Q: A methionine on one of the target's helices, with acidic residues nearby, sits in the middle of this site. The target is a HicB family antitoxin from Paenibacillus, and the binder is a nanobody, numbered sequentially along its chain.

Target: MQDIKFQVLFEIDQSEKNVTAYIPALRLGAKGDTIEEARENALDLIEMEYEAALSQGRQIPQHTAFMEVLTMPAKKTINI

Starting nanobody: QVKLEESGGGLVQAGGSLRLSCAASGRTDSILVMGWFRQTPGKERELVAAIRLSSGSAHYADSVKGRFTISRDNAKSTVYLQMNSLKPEDTAVYYCAAKDALTKRLYWGPGTQVTVSS

Computed backbone of the complex, before any changes:
């Protein structure tokens, strides 16, 4: 028996003071006031979509995203 | 048993608006999340918007964010989908769905057709 895994990207929205748990496989974001609430809401949506997919005889694409850190030099002209 | 009935579908011109309603009846006190899926011919049924009934927390697919608004009226056991700035790509059968916290089952409505003409 193996768990089913979904990738989730958490984004903090400082202007709205909330958190978005973005689910790339669903192209859908779940919101919460805290990271834990956003995670709980994302799990609810994942389960909802998974159950819908089973009823239709389809699979949800997994591992559809990855994260990479890109480096860009900060350019600042300072003569000290 | 939970029964869901959608209403409000129809034909509308691009740029127009429609409001869908989904009324839940039966044993509704354990419903955790309600939402809307849509299906176009030849494509899979996709989640469009969902709302957690206890908190009113609303969640949207990228394709509709900023144009669609999901809301609830817990006293009537009803959720609404306000669809603005409609596009021909929004043409689909829209299905209401409800997830029961106790049974973990997803209940479906029969669907309502939304057609957006150019």

How do they meet?

A: The methionine, target M48, lies against binder V33, F37 and L106. Binder R52 and K99 pair with the helix's acids, while H59 and D62 reach the neighboring strands. Every structure and outcome here is computed, not measured.

Q: The first design is H59R/A97V. Binder H59, in CDR2, contacts target A30, K31, N41 and L45 and hydrogen-bonds to the K31 backbone; A97 grazes M48. What happens?

A: Predicted binding is sharply reduced, and no reliable pose emerges. Arginine may fit poorly between strand and helix, though valine could share the blame.

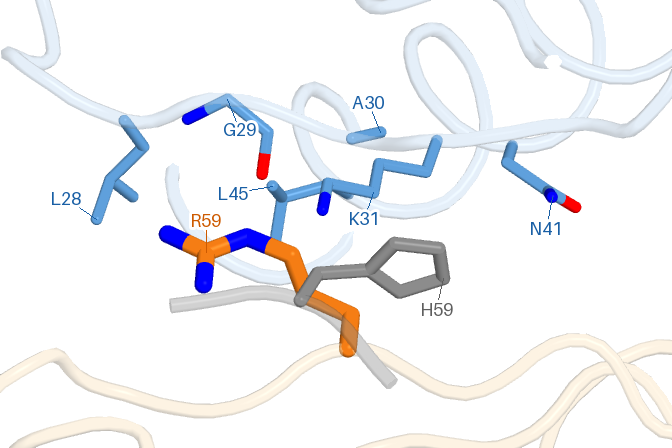
H59R near target A30, K31, N41 and L45, with the old side chain gray, the new one orange and target residues blue. Only one of the repeated predictions is pictured each time, with dashes for its possible hydrogen bonds; a bond that most other predictions lack is treated as absent in the text.

Q: What about K99Y/L106F in CDR3? K99 forms a salt bridge with target E47, and L106 rests on M48, E51 and A52.

A: This ranks worse. The nanobody repositions, with Y99 hydrogen-bonding to the target's G29 backbone and F106 against N41, D44, L45 and M48. Losing the charge pair while adding bulk may unsettle the original fit.

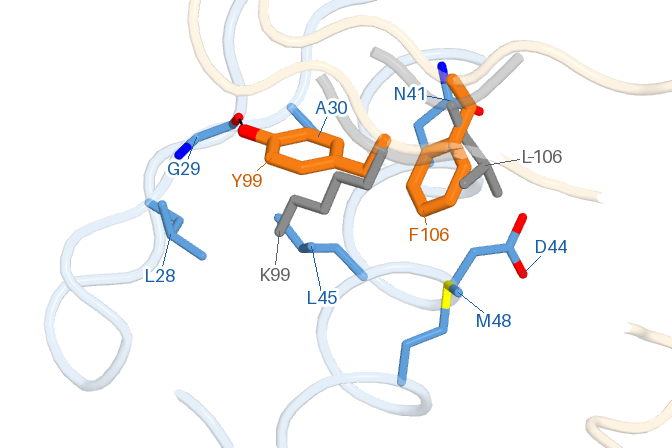
K99Y/L106F with target G29, N41, D44, L45 and M48.

Q: And V33F/A97N? V33, in CDR1, lies against target D44 and M48, while A97 only brushes M48.

A: The modelled interaction gets weaker. F33 additionally reaches target L45, binder F37 picks up E49, and N97 stays marginal, so the contacts do not explain the decline.

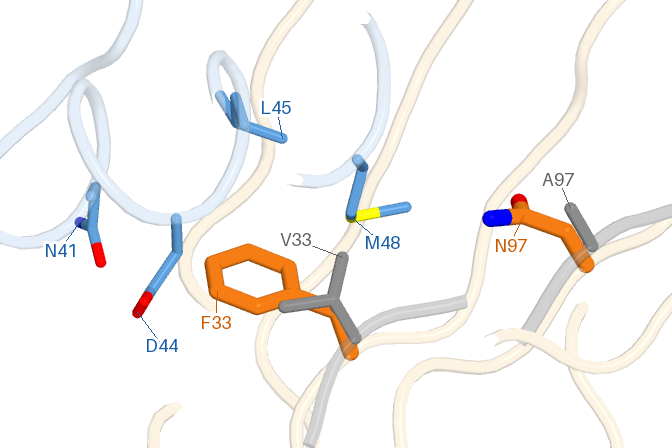
V33F/A97N beside target D44, L45 and M48.

Q: V33I/R105A changes that same valine, plus a CDR3 arginine with no lasting target contact.

A: Predicted binding is improved, and this becomes the running best. I33 keeps valine's partners and A105 stays clear of the target. Binder S57 gains a hydrogen bond to target N41, while binder L47 loses target L45. Isoleucine may fit more snugly, but neither replacement is isolated.

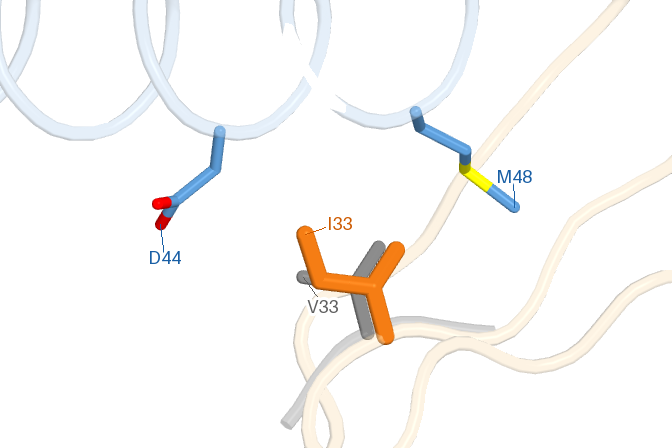
V33I against target D44 and M48.

Q: How does I33P/A50P fare? I33 touches target D44 and M48; A50, in CDR2, skims L45.

A: It ranks far worse, with no dependable placement. Proline restricts the backbone and removes its hydrogen-bond donor, so either replacement could distort the binding face.

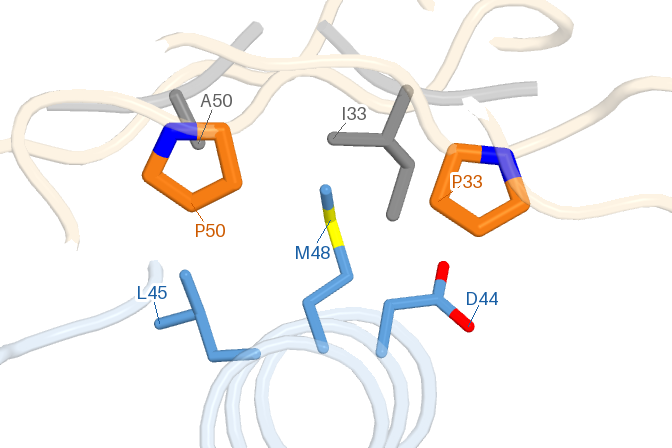
I33P/A50P near target D44, L45 and M48.

Q: Take M34P/R52Y/K99V. Binder R52, in CDR2, hydrogen-bonds to target N41 and pairs with D44. M34 grazes M48, and K99 now only brushes E47 and E51.

A: The combination is predicted to be strongly deleterious, and the pose is uncertain. Two positive charges vanish opposite an acidic helix, and proline may add strain.

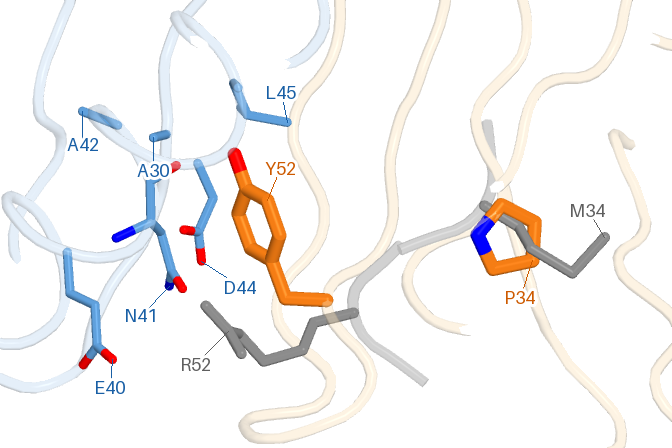
M34P/R52Y with target E40, N41, D44 and L45.

Q: R52G/K104Y again changes the partner of target N41 and D44, along with a CDR3 lysine just reaching E51.

A: Predicted binding drops steeply, leaving no credible pose. Glycine cannot supply arginine's salt bridge, a plausible cause, although K104's charge goes too.

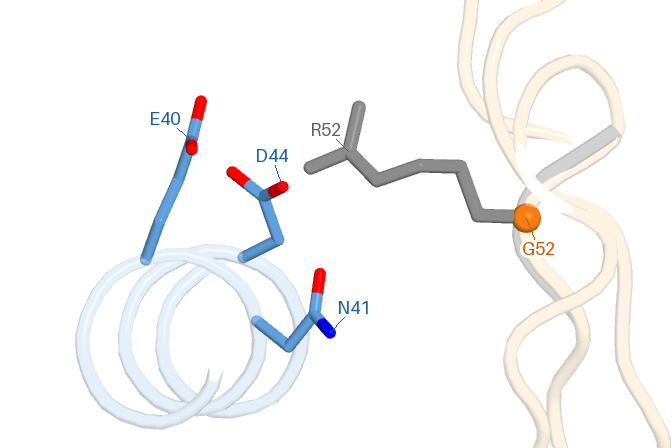
R52G near target E40, N41 and D44.

Q: What of G35R/A50R? Binder G35 and A50 lightly touch target M48 and L45, respectively.

A: The design ranks worse. It binds in another pose, with R35 paired to target E37 and R50 lacking a steady partner. The original arrangement probably has no room for such long side chains.

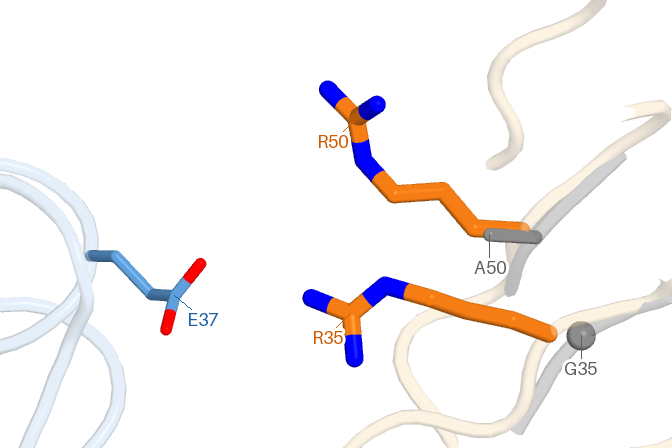
G35R/A50R with target E37.

Q: Consider R52Y/A105Y/L106F. Binder R52 holds target N41 and D44, A105 has no regular contact, and L106 covers M48, E51 and A52.

A: The modelled interaction gets much weaker, without a trustworthy pose. Three aromatic rings may crowd the interface while sacrificing a salt bridge.

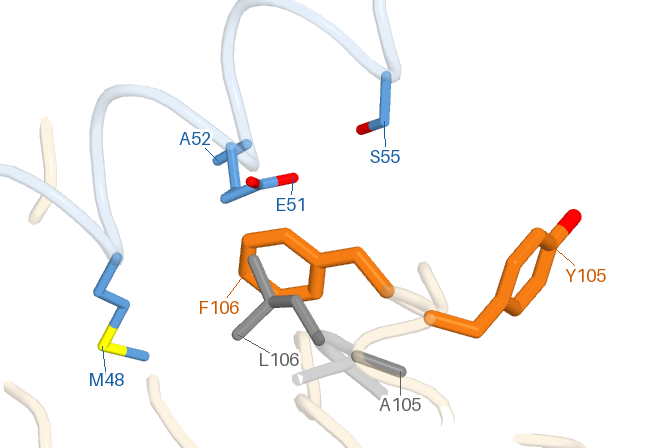
A105Y/L106F near target M48, E51, A52 and S55.

Q: And I33N/R52Y, where I33 lies on target D44 and M48, and R52 bonds to N41 and D44?

A: This is predicted to diminish binding greatly, and no pose is convincing. Both of these contacts with target D44 change at once; the missing positive charge is a likely culprit.

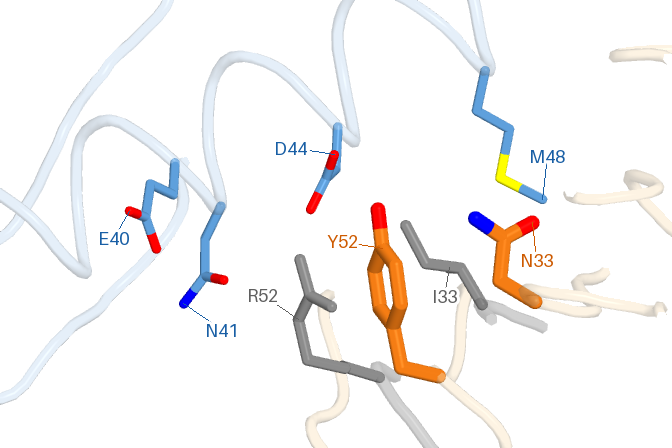
I33N/R52Y beside target E40, N41, D44 and M48.

Q: L32H/G35A/A97L alters three light contacts: binder L32 with target D44, and G35 and A97 with M48.

A: Predicted binding is heavily reduced, with the placement unresolved. Small residues at 35 and 97 may leave room for the target's methionine, though L32H could also matter.

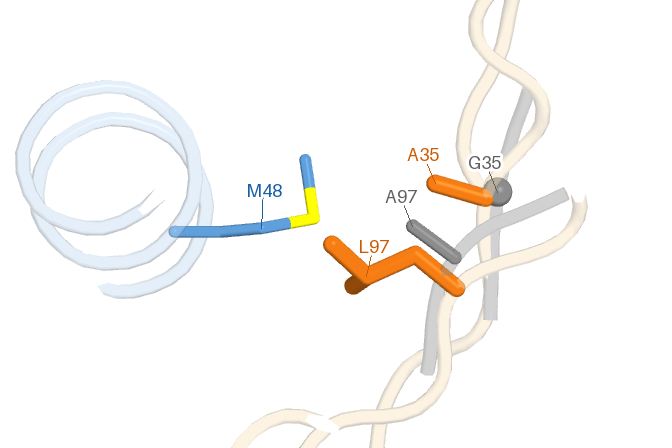
G35A/A97L around target M48.

Q: What does L32V/L106F do? L32 skims target D44, and L106 sits on M48, E51 and A52.

A: It ranks far below the running best and yields no reliable pose. L106F has now appeared in three poorer designs, suggesting that a rigid ring fits this patch badly, but it never appears alone.

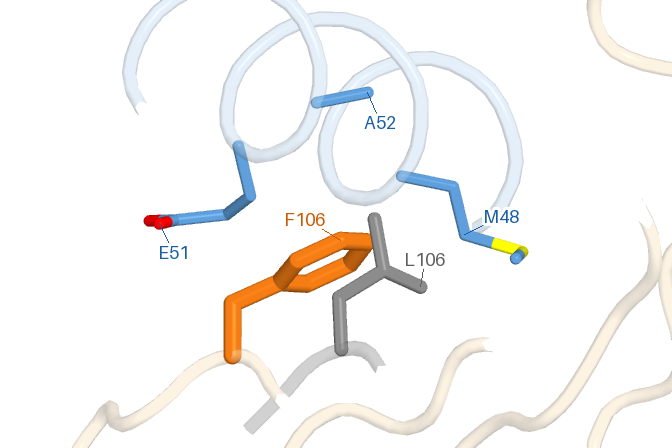
L106F against target M48, E51 and A52.

Q: Next is I33N/M34L/K99R. I33 contacts target D44 and M48, M34 grazes M48, and K99 brushes E47 and E51.

A: The trio is predicted to boost binding and becomes the running best. N33 keeps both contacts and hydrogen-bonds to target D44. R99 bridges D44 and E47 and lies against M48, while L34 stays peripheral. Binder L47 gains target M48 and E49, including a backbone hydrogen bond, though R52 and S57 lose their bonds to N41. Better pairing with the acids probably helps. Since N33 is tolerated here, R52Y looks more responsible for the I33N/R52Y result.

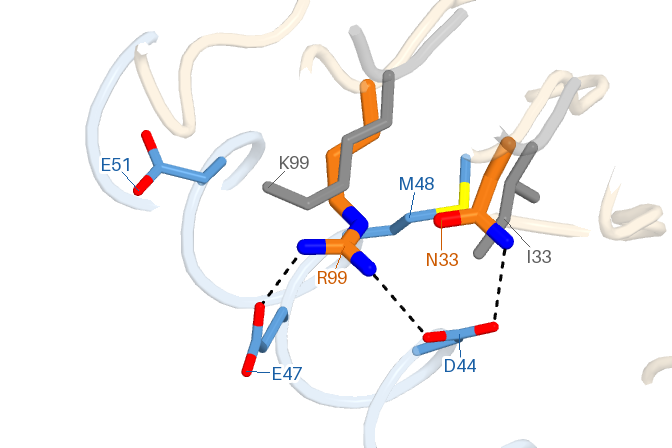
I33N/K99R with target D44, E47, M48 and E51.

Q: How about N33V/L106R? N33 hydrogen-bonds to target D44 and touches M48; L106 meets M48, E51 and A52.

A: The pair is predicted to be highly deleterious, with no clear pose. Valine gives up a hydrogen bond but was accommodated in the starting design, so suspicion falls more on placing arginine against a largely nonpolar patch.

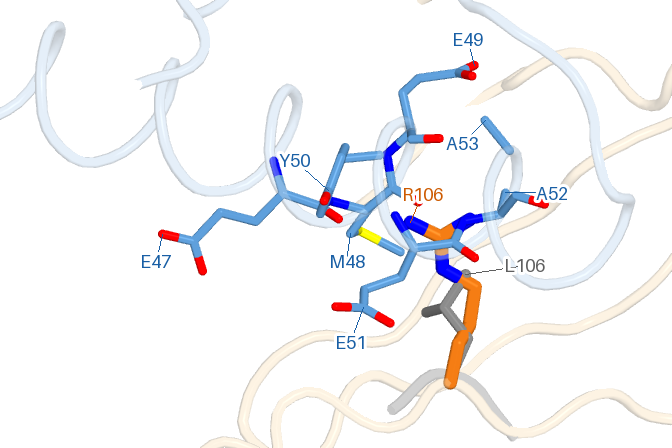
L106R near target E47, M48, E51 and A52.

Q: And A58G/R99K? Binder A58, in CDR2, has no persistent contact, while R99 pairs with target D44 and E47 and touches M48.

A: The modelled interaction gets stronger, making this the running best. K99 keeps both salt bridges and adds a hydrogen bond to the target's D44 backbone. Binder K104 settles against E47, N33 loses M48, and G58 stays out of contact. Lysine was also present at the start without reaching D44, so its surroundings, perhaps including the flexible glycine, seem to matter.

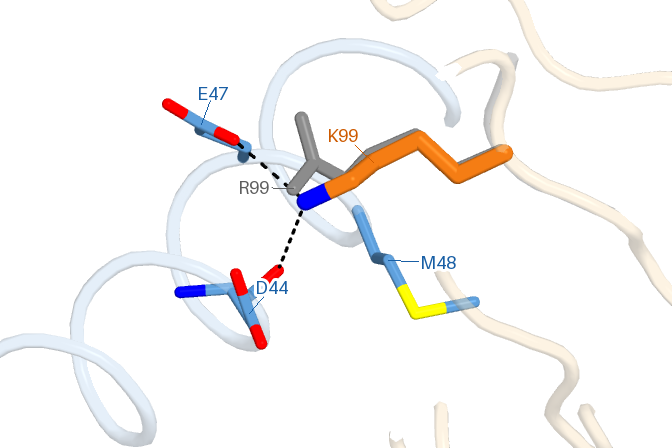
R99K beside target D44, E47 and M48.

Q: What happens with G35N/L106V? G35 grazes target M48, and L106 lies across M48, E51 and A52.

A: Predicted binding is greatly reduced, and no firm pose forms. Asparagine may crowd the methionine, while valine may be too short to cover it.

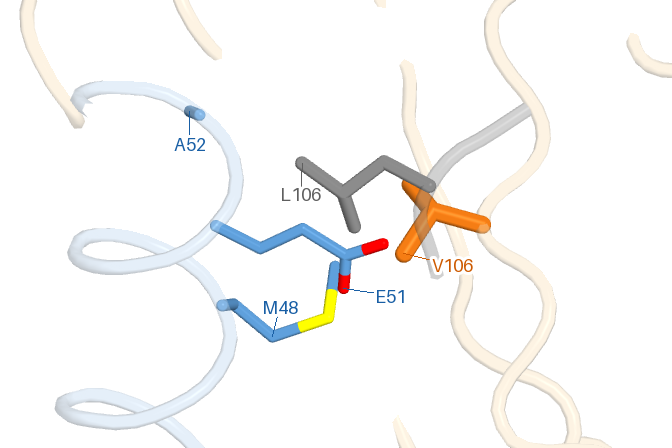
G35N/L106V near target M48, E51 and A52.

Q: Which design is best overall?

A: The one from A58G/R99K, which ranks far better than the start and has a confidently predicted interface. Its net replacements are V33N/M34L/A58G/R105A.

Final nanobody: QVKLEESGGGLVQAGGSLRLSCAASGRTDSILNLGWFRQTPGKERELVAAIRLSSGSGHYADSVKGRFTISRDNAKSTVYLQMNSLKPEDTAVYYCAAKDALTKALYWGPGTQVTVSS

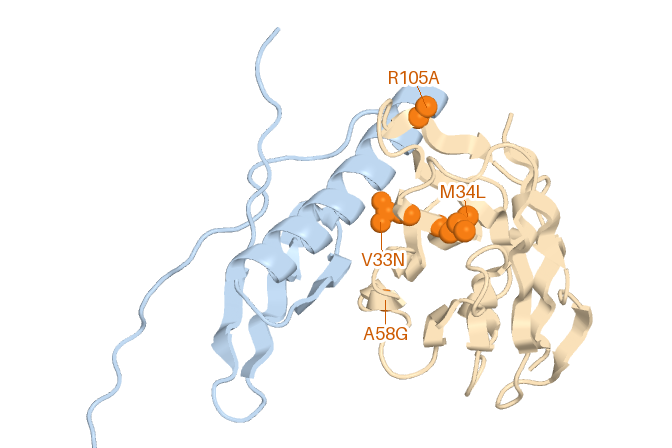
The final complex, with the target pale blue, the binder pale orange and side chains differing from the start as orange spheres.

Q: What does this target want from a binder?

A: The predictions favor positive and polar side chains facing its acids. Binder R52 pairs with target E40 and D44, K99 with D44 and E47, and K104 with E47, while N33 hydrogen-bonds to D44. Arginine also serves at 99, as isoleucine does at 33.

Around target M48 and A52, they favor nonpolar cover from binder F37, L47, L106 and W108, with small residues at 35, 50 and 97. Binder H59, Y60 and D62 hydrogen-bond along the target's strands, and binder E44 and R45 hold target R58, although of these only H59 is ever varied.

They disfavor replacing binder R52 or L106, enlarging positions 35, 50 or 97, and putting proline in the binding face. Every such design ranks worse, but each carries several replacements, so these are recurring patterns rather than isolated effects.